Optimizing a two-helix minibinder against a Bacillales DUF4375 domain-containing protein

The target is a DUF4375 domain-containing protein from Bacillales, and the binder is a 65-residue minibinder. Structures and outcomes alike are computed, not measured, so experiments could show different effects on binding.

Target sequence: MEKWERWTVNQEIPAKLYLQALIDDKDGLTLVFTDADENNYTFLFDGLVLSYRNTDEGTLFKTLEQLYKNYGPDFFRNWTLFNVTDSNYVKWLAEESTNIYEEIYDIHHYVFLTSNDVIEVLSTDPPSLIS
Starting binder: SEEALDDEEYFYFFAILEYFEDELEELEAALEETESEEVSARLEFDIERKRESISALREHFRRRR

The two are predicted to dock like this:
Amino acid sequence: MEKWERWTVNQEIPAKLYLQALIDDKDGLTLVFTDADENNYTFLFDGLVLSYRNTDEGTLFKTLEQLYKNYGPDFFRNWTLFNVTDSNYVKWLAEESTNIYEEIYDIHHYVFLTSNDVIEVLSTDPPSLIS
Amino acid sequence: SEEALDDEEYFYFFAILEYFEDELEELEAALEETESEEVSARLEFDIERKRESISALREHFRRRR
């Protein structure tokens, strides 16, 4: 069973963020968010990123139902950043890759849960907030 | 064919629908507060997606009532 934990960076971020850009290039995976006042919150994954996906929150009814059942409504309503252990997404990657990396690296499942975009990243390192 | 919802299923459909409706209200409030054209454009796109999700969930709930 997947286990979700609230996670944060060592900097204050708003409870509500809006995705402006997702950029995958030679510098890594960059996620640019804004708040309603046009302040930017830019996260960089510059370690080893093995997979990521962006899903419309509206399609994730089963995920939200499980979060509500396991943790209650306040768990995800006012929080954006999560870490998932016993992750099915990580298990899928392990199977697909025949476990090439799992003995060398700890692969983590990070989630940015926003009002519309739910961005999930499989990475060896946490992201850095760079703006 | 779709089976009628039991009490637990009904509770969670309603709870998640209410959550999406609260998110829509927050998005609409943010749109009224922002002075940025770029942020406004993104919020309008986000609002439309949320309305579509709410509509789809309501229709699904209606069919299973």

In the starting model, two helices joined by a short loop lie across the target. On helix 1, the binder's Phe11, Tyr12, Phe13, Ile16 and Phe20 face a target helical patch that includes Phe61, Leu64, Glu65 and Tyr68. The loop sits by the target's Glu38. On helix 2, Arg42, Arg49 and Lys50 reach the target's acidic residues Asp117, Asp56 and Glu57. Each trial below is compared with the incumbent, the best design so far.

Trial 1 makes two replacements: tyrosine 12 to asparagine on helix 1 and serine 53 to threonine on helix 2. The result is less likely to bind, by the model, and the incumbent stays. Tyr12 lies against the target's Glu65, Tyr68 and Lys69; Asn12 keeps only Glu65, with a hydrogen bond. Thr53 gains contact with Gly58, while Arg49 loses its salt bridge to Asp117. The small polar side chain probably covers too little of this patch, though the edits aren't separated.

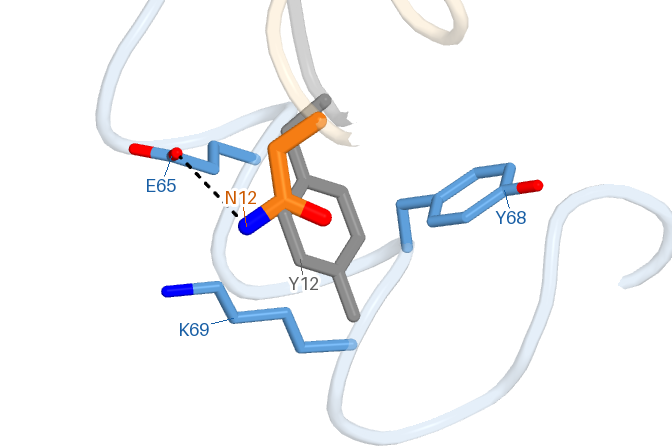
Tyrosine 12 to asparagine, with the old side chain gray, the new one orange and the target's Glu65, Tyr68 and Lys69 blue. The close-ups each come from a single predicted structure, whose polar contacts are dashed; only those that persist from model to model count as bonds in the text.

Trial 2 pairs phenylalanine 13 to leucine on helix 1 with glutamate 38 to tryptophan at the start of helix 2. By the model this pair is less likely to bind, so the incumbent stays. Phe13 rests on the target's Phe61, and Leu13 hardly reaches it. Trp38 does find new neighbors, Gln20 and Thr34, where Glu38 had sat near the like-charged Glu38 of the target. The loss of aromatic contact at 13 may outweigh that gain.

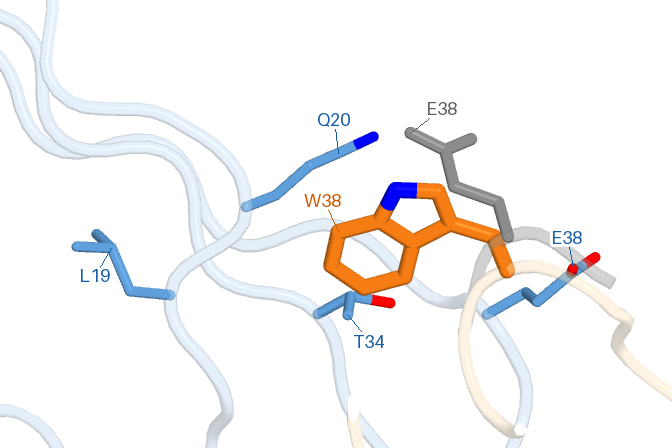
Glutamate 38 to tryptophan, shown with the target's Leu19, Gln20, Thr34 and Glu38.

Trial 3 changes threonine 34 to serine in the loop and valine 39 to isoleucine on helix 2. This design is more likely to bind, by the model, and becomes the incumbent. Thr34 hydrogen-bonds to the backbone of the target's Ala36, whereas Ser34 bonds to Glu38. Val39 touches Glu38; Ile39 touches both Glu38 and Thr34. The longer greasy side chain plausibly fills more space here, but the two edits came together.

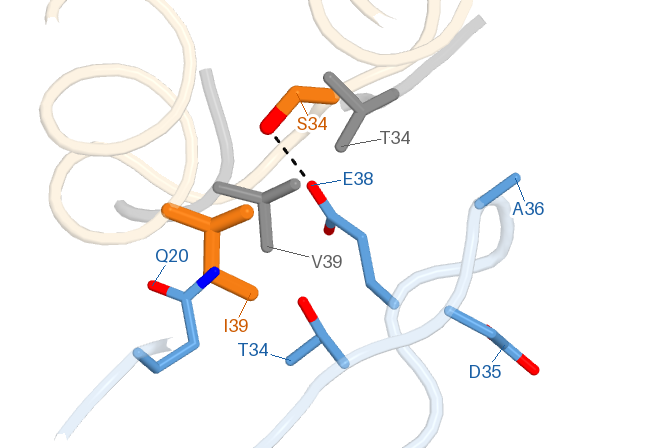
Valine 39 to isoleucine and threonine 34 to serine, near the target's Gln20, Thr34, Asp35, Ala36 and Glu38.

Trial 4 returns to position 12 with tyrosine 12 to serine, and adds arginine 49 to leucine on helix 2. The model rates it less likely to bind, and the incumbent stays. Ser12 keeps contact with Glu65 but loses Tyr68 and Lys69. Arg49 forms salt bridges with the target's Asp56 and Asp117; Leu49 makes only faint contact with Asp56 and Asn116. An uncharged side chain cannot pair with those aspartates, which probably contributes.

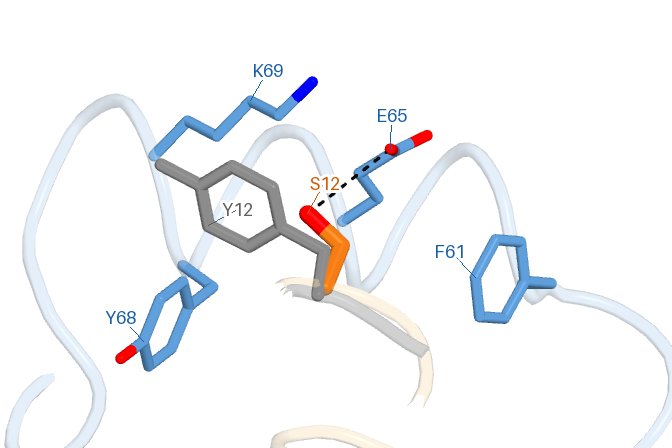
Tyrosine 12 to serine, beside the target's Phe61, Glu65, Tyr68 and Lys69.

Trial 5 makes four replacements: phenylalanine 13 to proline and leucine 27 to alanine on helix 1, serine 34 to asparagine in the loop, and serine 53 to alanine on helix 2. It is far less likely to bind, by the model, and the incumbent stays. The prediction no longer settles on a way of docking, so the new contacts can't be read. Before the change, Phe13 covers Phe61, Leu27 lies on Tyr18 and Ser115, and Ser34 bonds to Glu38. Proline generally disrupts the middle of a helix, a likely contributor.

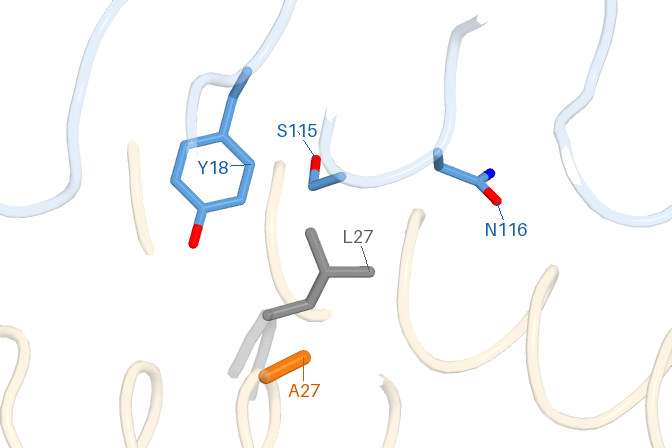
Leucine 27 to alanine, with the target's Tyr18, Ser115 and Asn116.

Trial 6 also makes four: glutamate 8 to tyrosine, tyrosine 19 to glutamine and phenylalanine 20 to methionine on helix 1, plus lysine 50 to methionine on helix 2. By the model, binding becomes far less likely, and the incumbent stays. Again no dependable docked arrangement emerges. What is at stake is clear from the incumbent: Tyr19 touches Leu64, Phe76 and Arg77, Phe20 covers Glu57, Gly58 and Leu64, and Lys50 pairs with Glu57. Methionine has no charge to keep that last pairing, which may be part of the cost.

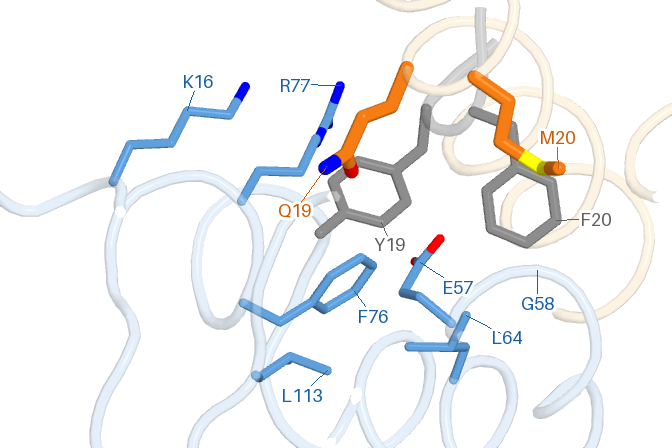
Tyrosine 19 to glutamine and phenylalanine 20 to methionine, near the target's Lys16, Glu57, Gly58, Leu64, Phe76, Arg77 and Leu113.

Trial 7 combines phenylalanine 13 to lysine and glutamate 26 to aspartate on helix 1 with glutamate 52 to threonine and leucine 57 to alanine on helix 2. The design is more likely to bind, by the model, and is the new incumbent. Lys13 gives up the contact with the target's Phe61 and forms a salt bridge with Glu65. Ala57 still touches Phe61, Asp26 sits only loosely near Tyr18, and position 52 has no steady contact in either version. Opposite charges at 13 plausibly help, but nothing isolates that edit.

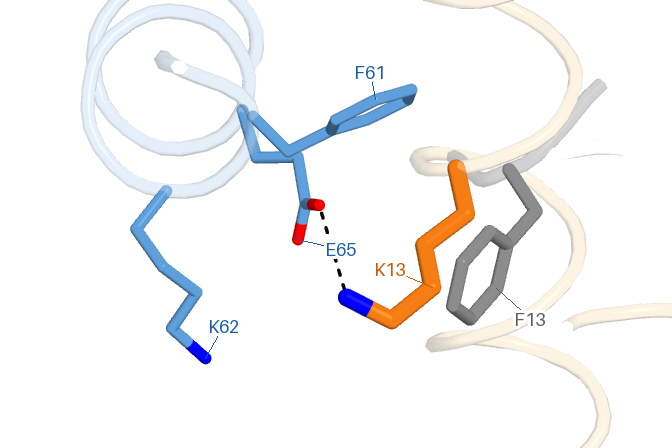
Phenylalanine 13 to lysine, with the target's Phe61, Lys62 and Glu65.

Trial 8 changes lysine 13 to tryptophan, phenylalanine 20 to methionine and glutamate 23 to leucine on helix 1, and arginine 42 to valine on helix 2. It comes out far less likely to bind, by the model, so the incumbent stays. Trp13 regains Phe61 but drops the Glu65 salt bridge. Met20 loses Glu57 and Leu64, while Leu23 touches Glu57 and Ser115. Val42 keeps Gln20 but not Arg42's salt bridge to Asp117 or its bond to the backbone of Leu19. Two lost charge pairs probably matter, in unknown proportion.

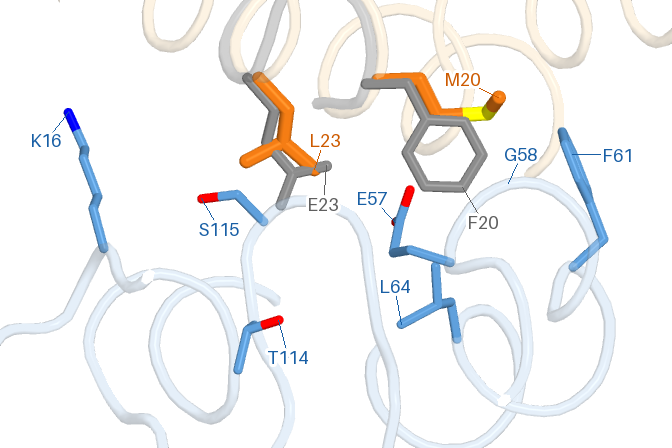
Phenylalanine 20 to methionine and glutamate 23 to leucine, near the target's Lys16, Glu57, Gly58, Phe61, Leu64, Thr114 and Ser115.

Trial 9 replaces glutamate 33 with alanine at the end of helix 1, glutamate 35 with valine in the loop, and, near the end of helix 2, histidine 60 with phenylalanine and phenylalanine 61 with leucine. This one is more likely to bind, by the model, and takes over as the incumbent. Residue 35 bonds to the target's Glu38 through its backbone before and after. Positions 33 and 60 have no steady contact, and Leu61 loses the binder's touch on the target's Phe61. Removing negative charge near Glu38 may help, though the contacts alone explain little.

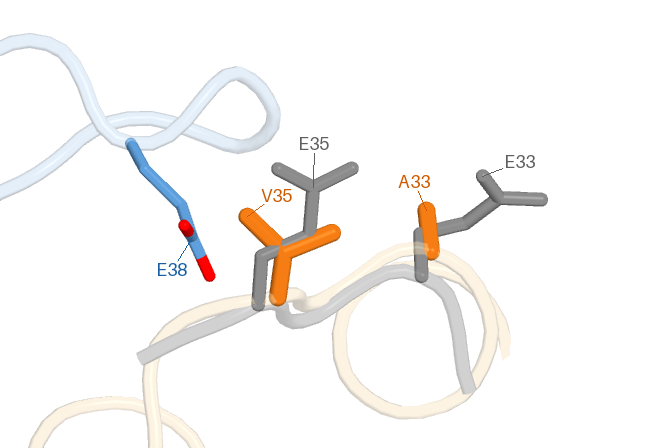
Glutamate 35 to valine and glutamate 33 to alanine, with the target's Glu38.

Trial 10 tries glutamate 23 to glutamine on helix 1, valine 35 to glutamine in the loop, and isoleucine 39 to leucine and alanine 57 to lysine on helix 2. The combination is less likely to bind, by the model, and the incumbent stays. Gln23 bonds to Glu57 but leaves Ser115. Gln35 loses its backbone bond to Glu38, Leu39 trades Thr34 for Tyr18 and Ala36, and Lys57 adds a bond to the backbone of Gly58. With gains and losses this mixed, the contacts don't settle the cause.

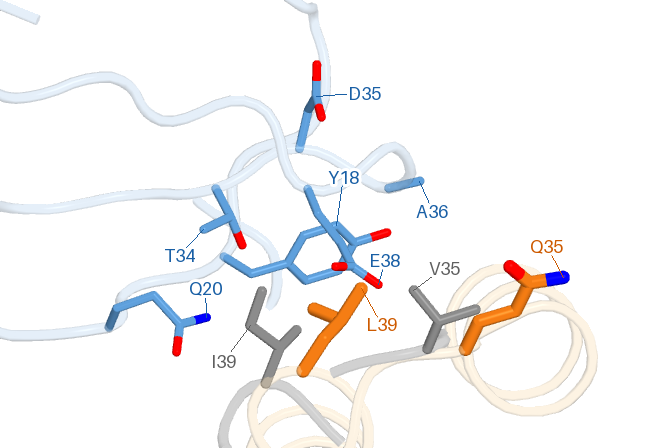
Isoleucine 39 to leucine and valine 35 to glutamine, near the target's Tyr18, Gln20, Thr34, Asp35, Ala36 and Glu38.

Trial 11 makes phenylalanine 11 to leucine and phenylalanine 20 to isoleucine on helix 1, and glutamate 38 to phenylalanine and arginine 49 to lysine on helix 2. Binding is far less likely, by the model, and the incumbent stays. Leu11 loses Tyr68, Ile20 keeps only Phe61 out of four neighbors, and Lys49 loses the salt bridge to Asp117. Phe38, like Glu38, scarcely meets Gln20. Smaller side chains in place of two aromatics probably leave the helical patch less covered.

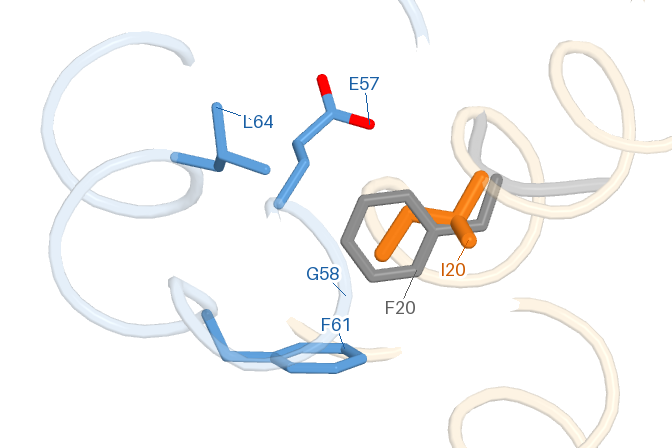
Phenylalanine 20 to isoleucine, with the target's Glu57, Gly58, Phe61 and Leu64.

Trial 12 brings lysine 13 to histidine, phenylalanine 20 to isoleucine, serine 34 to histidine and alanine 57 to valine. By the model it is far less likely to bind, and the incumbent stays. His13 still meets Phe61 and Glu65, with hydrogen bonds replacing the salt bridge, and Val57 still touches Phe61. Ile20, however, has only slight contact with Glu57 and Phe61, and His34 loses Ser34's bond to Glu38. The reduced cover at 20 is a likely contributor.

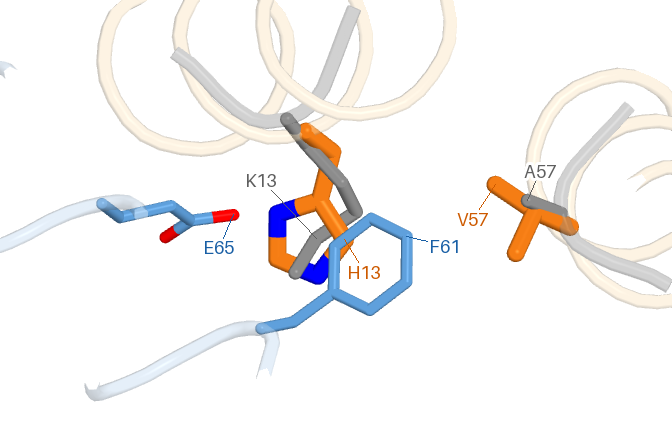
Lysine 13 to histidine and alanine 57 to valine, beside the target's Phe61 and Glu65.

Trial 13 changes glutamate 8 to aspartate, tyrosine 12 to alanine and tyrosine 19 to histidine on helix 1, and lysine 50 to valine on helix 2. The model finds it less likely to bind, and the incumbent stays. Asp8 loses the salt bridge to Lys69, Ala12 keeps only Glu65, and Val50 loses the pairing with Glu57. His19 holds on to Phe76 and Arg77 and gains a bond to Glu57. That gain apparently doesn't offset the lost charge pairs.

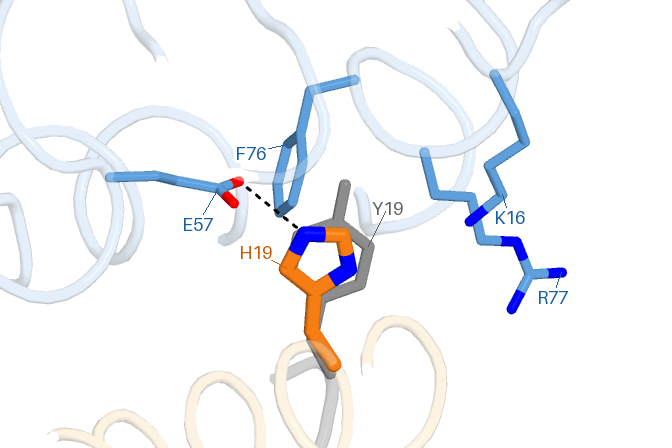
Tyrosine 19 to histidine, with the target's Lys16, Glu57, Phe76 and Arg77.

Trial 14 makes glutamate 8 to methionine and glutamate 23 to aspartate on helix 1, valine 35 to glutamate in the loop, and aspartate 46 to valine on helix 2. It is less likely to bind, by the model, and the incumbent stays. Met8 loses Lys69. Asp23 gains a salt bridge with Lys16 and a bond to Ser115, yet Glu35 loses its backbone bond to Glu38, and Val46 loses its own to Asn116. An uncharged residue facing Lys69 is one plausible weakness among several.

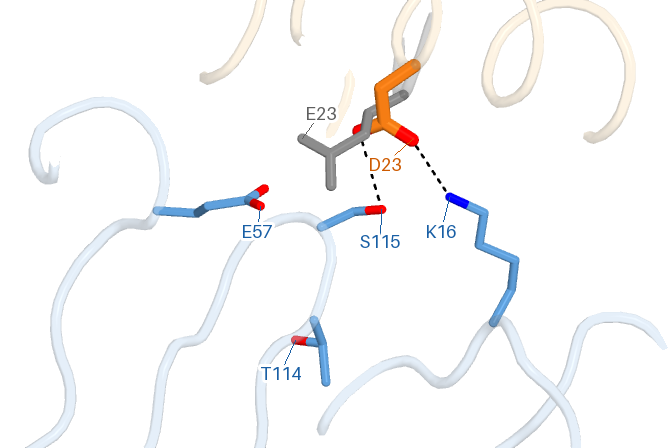
Glutamate 23 to aspartate, near the target's Lys16, Glu57, Thr114 and Ser115.

Trial 15 replaces glutamate 38 with serine and phenylalanine 45 with tyrosine, both on helix 2. The model sees the design as about equally likely to bind, and the incumbent stays. Residue 38 only grazes Gln20 in either form, and residue 45 has no steady target contact, which fits the absence of change.

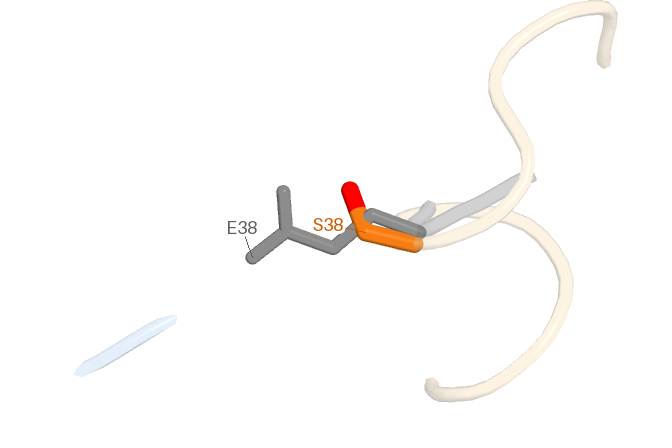
Glutamate 38 to serine, with no target residue close enough to be drawn.

Trial 16 replaces leucine 31 with phenylalanine on helix 1 and glutamate 48 with arginine on helix 2. Predicted binding is again about the same, and the incumbent stays. Neither position steadily touches the target before or after, so little change is unsurprising.

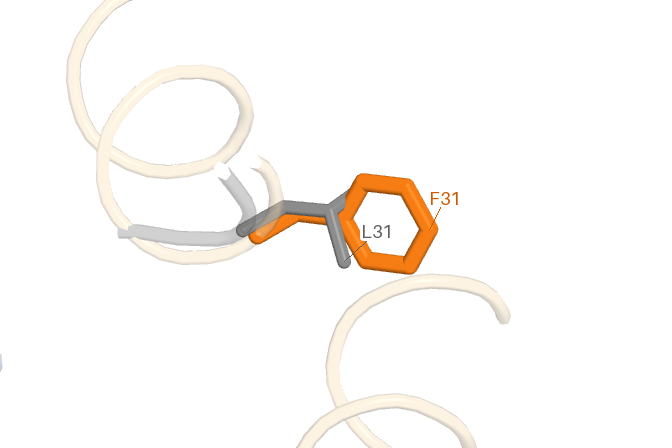
Leucine 31 to phenylalanine, with no target residue close enough to be drawn.

The best design overall is therefore the one from trial 9, carrying the replacements of trials 3, 7 and 9. It is far more likely to bind than the starting design, by the model.

Final binder: SEEALDDEEYFYKFAILEYFEDELEDLEAALEASVSEEISARLEFDIERKRTSISAAREFLRRRR

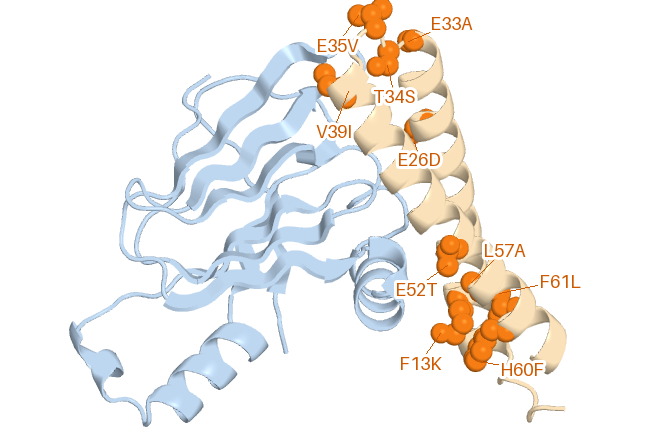
The whole final complex, with the target pale blue, the binder pale orange and the side chains that differ from the start as orange spheres.

What does this target want, as far as the predictions go? They favor large aromatics on helix 1 against the patch from Glu57 to Lys69. Phe20 stands out: methionine and isoleucine each appear in two designs, all far less likely to bind. Tyr12 looks similar, with asparagine, serine and alanine all in losing sets, and Phe11 and Tyr19 also seem worth keeping. Position 13 favors lysine, facing Glu65; leucine, proline, tryptophan and histidine all sit in weaker designs.

The predictions also favor charges that match the target's: Glu8 toward Lys69, Arg42 and Arg49 toward Asp117, and Lys50 toward Glu57. Swapping Arg49 for lysine didn't keep its salt bridge. Glu23 is a puzzle, since it sits near the like-charged Glu57, yet leucine, glutamine and aspartate all came in weaker sets. By the loop, small Ser34, Val35 and Ile39 are favored, and Ala57 suits the spot near Phe61 better than lysine or valine appears to. Avoid trimming the aromatics or neutralizing the paired charges. Most of these edits came in groups, so each lesson is a lead to test alone, not a proven rule.